# Editing a nanobody against a head decoration protein

The starting design is a 118-residue nanobody that sits on the head decoration protein from Hyphomicrobiales, touching it with all three CDR loops.

Target sequence: MATVLTQGKVDEGFLIGELNTRMSRETVTLAAGTYASGSVVISDEGGNYALATQALVDADVDGDATYAIVARNCSGTEAFPAAVIADTAAVKDSELVLGSGLTVAEVKPLLAKSKIKVRNAV

Starting design: EVQLVESGGGVVQPGRSLRLSCAASGFTLKRRAQHWVRQAPGKGLEWIGNIGKDGSTNYNPSLKSLVTISRDDSTNTLYLQMNSLRAEDTAIYYCARFNIFAQGFAYWGKGTLVTVSS

All structures and effects on binding here are computed predictions, not measurements. Numbering is sequential along each chain and follows no antibody scheme.

The target offers acidic loops beside a hydrophobic patch. The binder's Arg32, Lys53 and Arg97 form salt bridges with target Asp44, Asp64 and Glu45, respectively. Binder His35 and Asn50 hydrogen bond to target Asp62, with binder Ala33 resting against it. In CDR3, Asn99 hydrogen bonds to target Asp44, while Phe98, Ile100 and Phe101 cover a surface that includes target Ile42, Ala50, Leu56, Ala59 and Val61.

Each round edits the best binder so far, the incumbent, and is compared with it.

## Round 1: leucine in place of Phe101

In the Leu101 variant, predicted recognition of the target is poorer than in the incumbent. Phe101, in CDR3, lies against target Ile42, Ser43, Asp44, Ala50 and Leu56, whereas leucine cannot be placed reliably. It is still hydrophobic, but probably covers this patch less well than a broad ring. The edit is dropped.

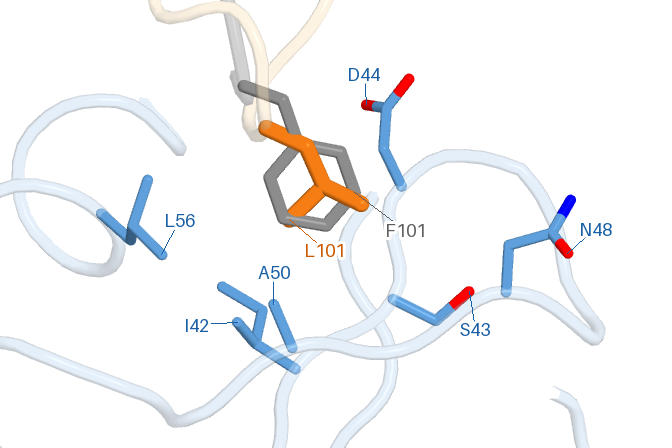
Leucine (orange) in place of Phe101 (gray), with target residues (blue) including Ile42, Ala50 and Leu56. In every panel, a dashed line is a polar contact in that particular model; the text goes by what most predictions agree on, which may be fewer bonds.

## Round 2: tyrosines in place of Ala33 and His35

This pair of CDR1 edits is likely a large setback. Ala33 touches target Asp62 and hydrogen bonds through its backbone to target Asp64, while His35 hydrogen bonds to Asp62. The variant's pose is uncertain. Two bulky rings may crowd this close approach to the target loop, and neither is kept.

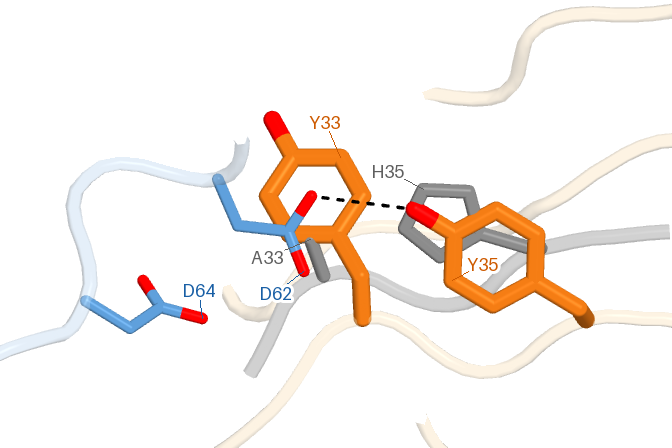
Tyrosines in place of Ala33 and His35, with target Asp62 and Asp64.

## Round 3: tyrosine in place of Ala33

Assessed for binding to the target, the Tyr33 variant is predicted to bind less strongly than the incumbent. Its contacts are unresolved, but alanine's small size plausibly lets the backbone reach target Asp64. The loss is milder than in round 2, suggesting that Tyr35 adds harm there. Ala33 stays.

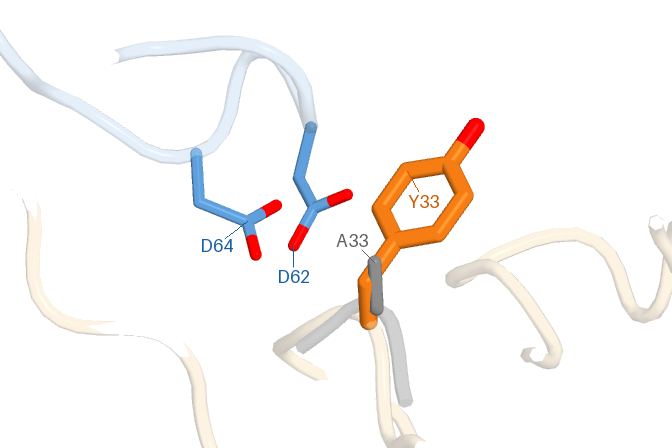
Tyrosine in place of Ala33, with target Asp62 and Asp64.

## Round 4: isoleucine in place of Phe101

In the Ile101 variant, predicted recognition is far poorer than in the incumbent. No dependable arrangement replaces the ring's contacts with target Ile42, Ala50 and Leu56. Isoleucine fares worse than the equally sized leucine, perhaps because branching next to the backbone fits this loop badly. Phe101 stays.

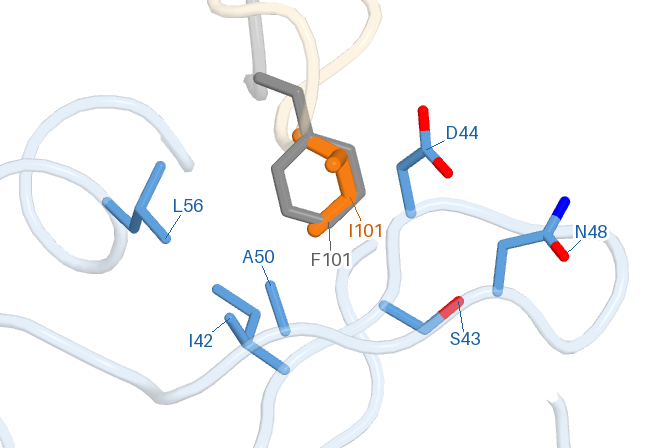
Isoleucine in place of Phe101, with target Ile42, Ala50 and Leu56.

## Round 5: tyrosine in place of Arg97, leucine in place of Phe98

These CDR3 edits are likely a large setback. They remove the charge that pairs with target Glu45 and the ring that rests on target Ala59 and Val61. Either loss could matter, and the modelled complex is too uncertain to say which. Both edits are dropped.

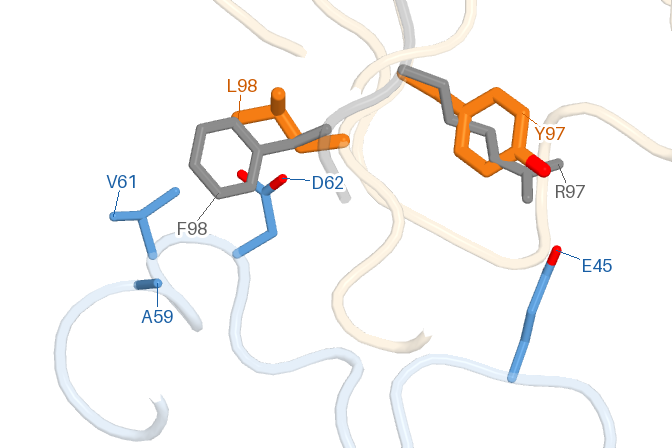
Tyr97 and Leu98 laid onto the incumbent's pose, with target Glu45, Ala59 and Val61.

## Round 6: tyrosine in place of Arg32, histidine in place of Ile100

This variant is expected to bind the target far less strongly than the incumbent. Arg32, in CDR1, holds target Asp44 by a salt bridge and a hydrogen bond to its backbone. Ile100, in CDR3, sits against target Ile42, Asp44, Ala59 and Asp60. Neither replacement has a well-defined position, their effects cannot be separated here, and neither is kept.

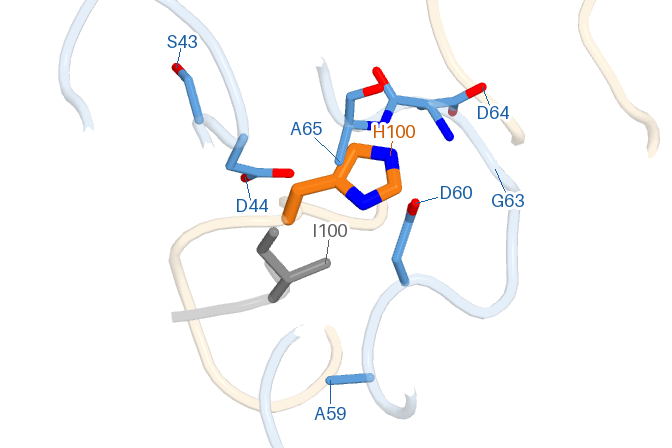
Histidine in place of Ile100, laid onto the incumbent's pose, with target Asp44, Ala59 and Asp60.

## Round 7: tyrosine in place of Arg32

With Tyr32 alone, predicted recognition is far poorer than in the incumbent. Where the ring would lie is unclear, but neutral tyrosine cannot reproduce the salt bridge to target Asp44. This edit suffices for a large loss, so round 6 says little about His100. Arg32 stays.

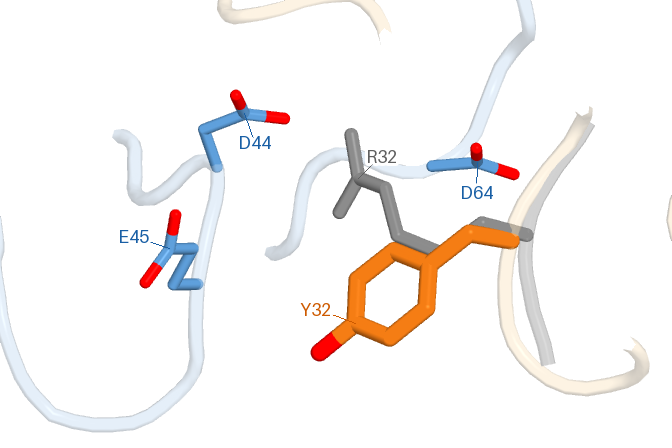
Tyrosine in place of Arg32, with target Asp44, Glu45 and Asp64.

## Round 8: tyrosine in place of His35, arginine in place of Ile100

The combination is likely a large setback. It yields no trustworthy new contacts. Tyrosine may be too long to preserve histidine's hydrogen bond to target Asp62, and arginine, despite the acids nearby, may be a poor substitute for isoleucine's compact packing. The incumbent stands.

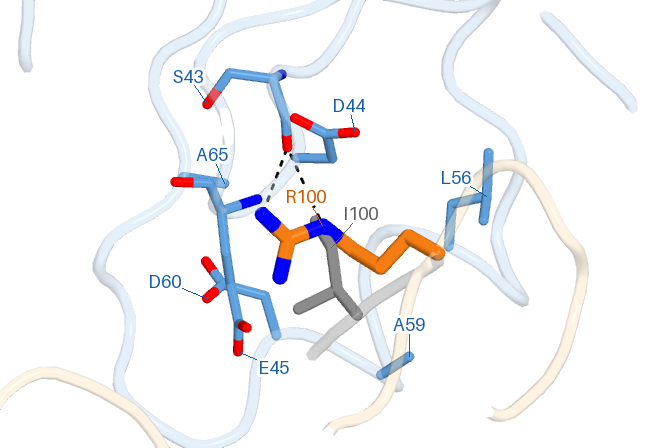
Arginine in place of Ile100, with target Asp44, Leu56, Ala59 and Asp60.

## Round 9: tyrosine in place of Phe101, histidine in place of Tyr107

Binding of this variant is computed to be far weaker than the incumbent's. Phe101 covers the hydrophobic patch, while Tyr107, at the end of CDR3, only grazes target Glu45. The new side chains cannot be located with confidence. Burying a hydroxyl in the patch could be costly, though His107 may also contribute. Both edits are dropped.

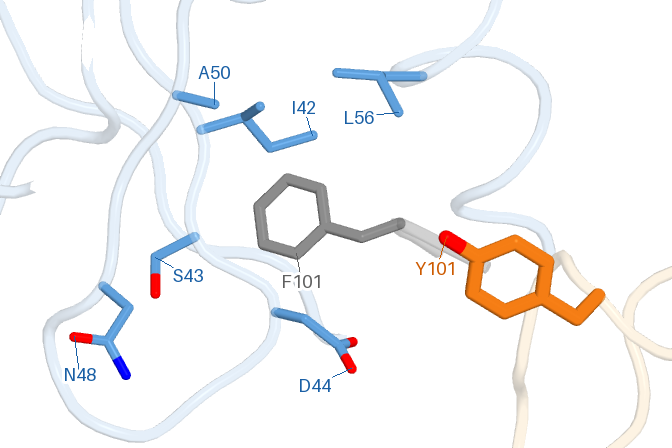
Tyrosine in place of Phe101, laid onto the incumbent's pose, with target Ile42, Ala50 and Leu56.

## Round 10: valine in place of Ile100

In the Val100 variant, predicted recognition is poorer than in the incumbent. Valine keeps the branched, nonpolar character but is one carbon smaller. Its placement is uncertain, and it may fall short of filling the space between target Asp44, Ala59 and Asp60. Ile100 stays.

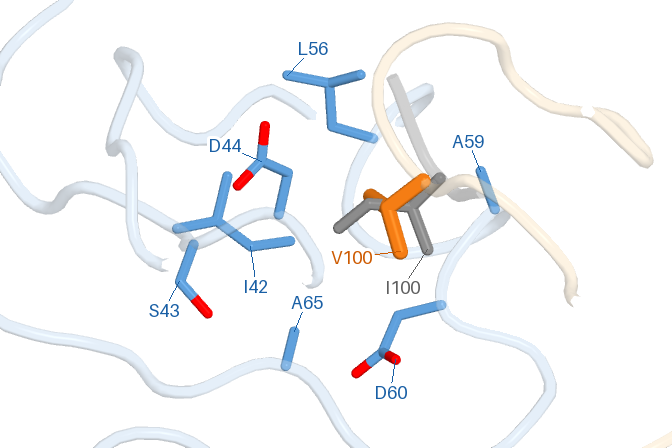
Valine in place of Ile100, with target Ile42, Asp44, Ala59 and Asp60.

## Round 11: leucine in place of Arg32

Leu32 is likely a setback. The variant has no settled pose, and leucine's side chain can supply neither the charge nor the hydrogen bond that arginine offers target Asp44. Lost charge would fit both this result and tyrosine's, although the contacts do not explain why leucine costs less. Arg32 stays.

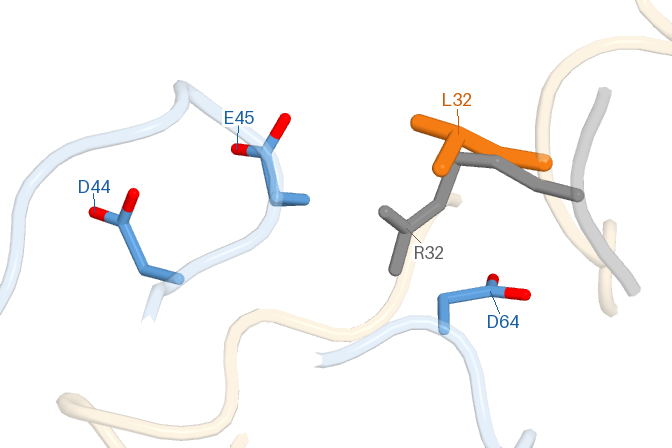
Leucine in place of Arg32, with target Asp44, Glu45 and Asp64.

## Round 12: glutamate in place of Ala33

The Glu33 variant is predicted to bind the target far less strongly than the incumbent. Its geometry is unresolved, but it puts an acid where alanine meets target Asp62 and Asp64. Charge repulsion on top of added bulk would explain why it fares worse than tyrosine. Ala33 stays.

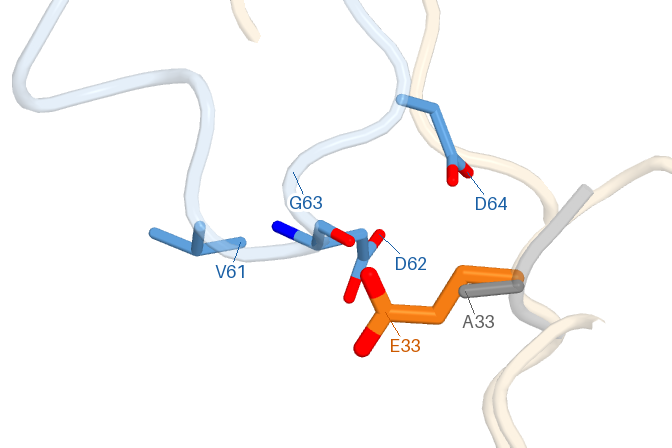
Glutamate in place of Ala33, laid onto the incumbent's pose, with target Asp62 and Asp64.

## Round 13: aspartate in place of Asn50, asparagine in place of Arg97

In this variant, predicted recognition is far poorer than in the incumbent. Asn50, in CDR2, hydrogen bonds to target Asp62, and Arg97 pairs with target Glu45. No reliable contacts emerge for their replacements. Both edits make the binder more negative, which probably suits this acidic site badly, and neither is kept.

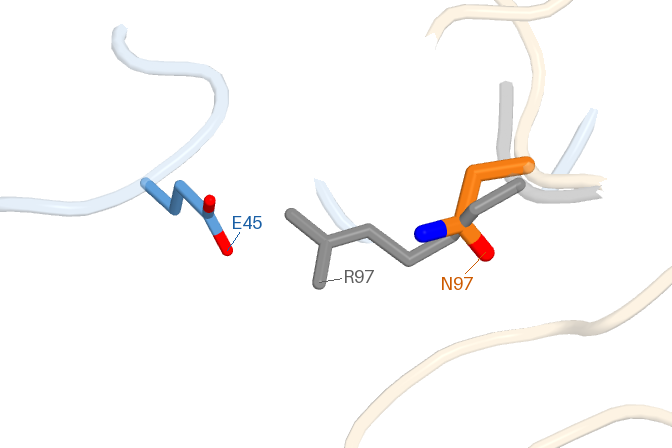
Asparagine in place of Arg97, laid onto the incumbent's pose, with target Glu45.

## Round 14: tyrosine in place of His35, histidine in place of Asn99

This pair is likely a large setback. The original residues hydrogen bond to target Asp62 and Asp44, respectively, and their larger replacements find no clear seat. Each variant carrying Tyr35 has fared badly, but always alongside a second edit, so its effect alone is unknown. The starting design remains the incumbent.

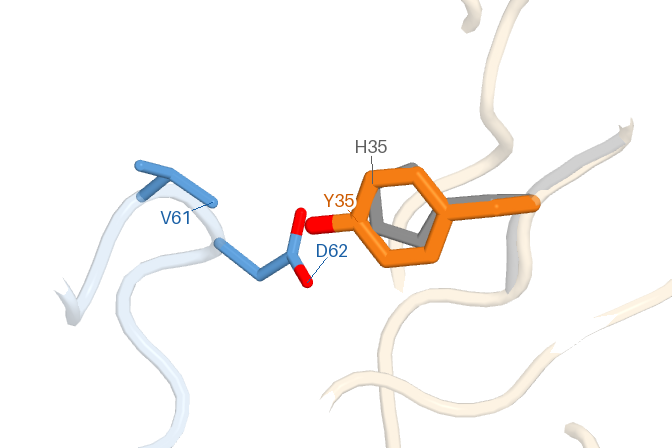
Tyrosine in place of His35, laid onto the incumbent's pose, with target Val61 and Asp62.

## Round 15: aspartate in place of Arg31, isoleucine in place of Gly52

Assessed for binding to the target, this variant is predicted to bind more strongly than the incumbent. Position 31, in CDR1, has no consistent target contact before or after. In CDR2, Ile52 brushes target Asp62, where glycine makes no lasting contact. Elsewhere, binder Arg32 gains packing against target Asp64.

The edits may act indirectly by adjusting the loops, but the contacts explain little and neither edit can be credited alone. Both carry forward in the new incumbent.

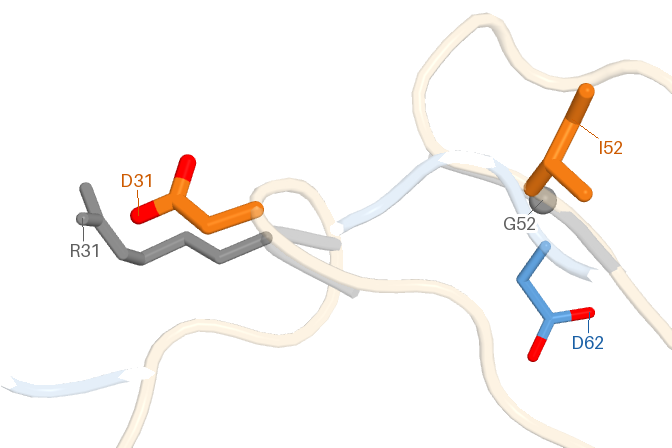
Aspartate in place of Arg31 and isoleucine in place of Gly52, with target Asp62.

## Round 16: tryptophan in place of Phe98

In the Trp98 variant, predicted recognition is improved over the incumbent. Phenylalanine at this CDR3 position rests on target Ala59 and Val61. Tryptophan keeps the Val61 contact and hydrogen bonds to the backbone of Ala59, while binder Phe101 loses its contact with target Asp44.

The gain plausibly comes from the indole ring, which offers both an aromatic face and an NH donor that phenylalanine lacks. Trp98 joins Asp31 and Ile52 in the incumbent.

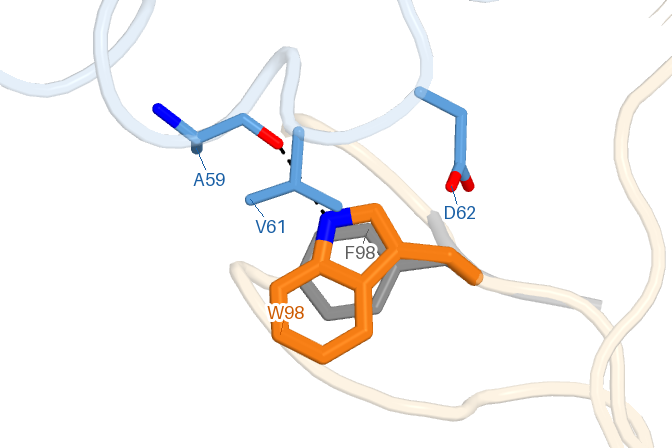
Tryptophan in place of Phe98, with target Ala59, Val61 and Asp62.

## Round 17: lysine in place of Ile100

Lys100 is likely a large setback. In the incumbent, Ile100 hydrogen bonds through its backbone to target Asp44 and nestles among target Asp44, Leu56, Ala59, Asp60 and Ala65. Lysine has no dependable placement. Taken with the valine result, this suggests that the position needs a well-fitting nonpolar side chain, even with acids close by. Ile100 stays.

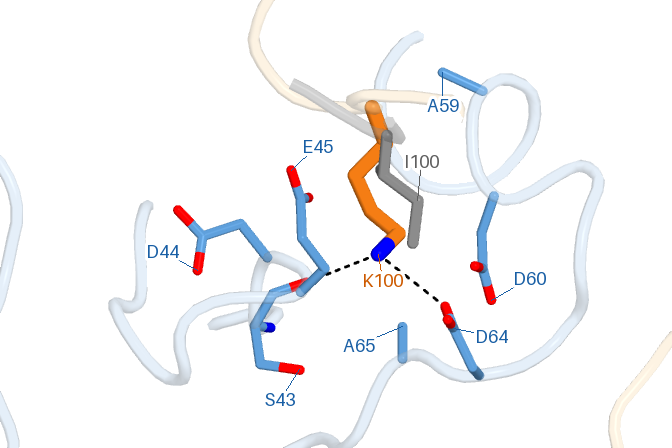
Lysine in place of Ile100, with target Asp44, Ala59, Asp60 and Ala65.

## Round 18: leucine in place of Phe101, glutamate in place of Gln103

This variant is expected to bind the target far less strongly than the incumbent. Where Phe101 spans target Ile42, Ser43, Ala50 and Leu56, leucine reaches only Leu56. Glu103, also in CDR3, keeps glutamine's contact with target Ala59 and adds Leu56. The reduced coverage at 101 is consistent with round 1, though the added negative charge may also hurt. Both edits are dropped.

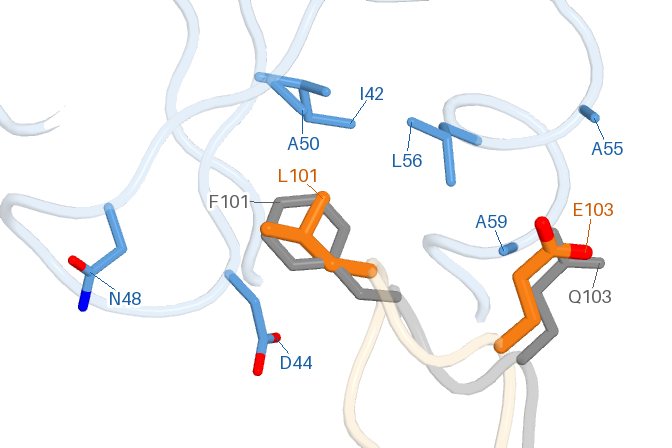
Leucine in place of Phe101 and glutamate in place of Gln103, with target Ile42, Ala50, Leu56 and Ala59.

## The final design

The best design is the round 16 variant, with aspartate in place of Arg31, isoleucine in place of Gly52 and tryptophan in place of Phe98. Its predicted binding is far better than the starting design's, and its interface is modelled with confidence.

Final design: EVQLVESGGGVVQPGRSLRLSCAASGFTLKDRAQHWVRQAPGKGLEWIGNIIKDGSTNYNPSLKSLVTISRDDSTNTLYLQMNSLRAEDTAIYYCARWNIFAQGFAYWGKGTLVTVSS

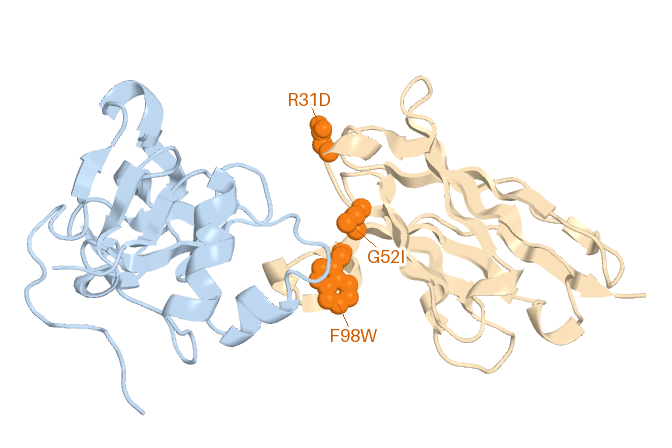
The whole final complex, with the target pale blue, the binder pale orange and the side chains of Asp31, Ile52 and Trp98 as orange spheres.

## What this target wants from a binder

The predictions favor well-placed positive charges and hydrogen bond donors facing the acidic loops. In the final design, binder Arg32 pairs with target Asp44 and Asp64, and binder Arg97 with target Glu45. The binder's His35 and Asn50 hydrogen bond to target Asp62, its Asn99 to target Asp44 and its Tyr107 to target Glu45. Of these, only Arg32 is tested by single edits. Position 33 appears to need a small side chain such as alanine, and Asp31 and Ile52 are favored as a pair.

Over the hydrophobic patch, the predictions favor specific shapes in CDR3: tryptophan at 98 to pack and donate a hydrogen bond, isoleucine at 100 for a close nonpolar fit, and phenylalanine at 101 for broad coverage. They argue against losing the charge at 32, adding bulk or acid at 33, shortening or charging 100, and trading the ring at 101 for a branched aliphatic side chain.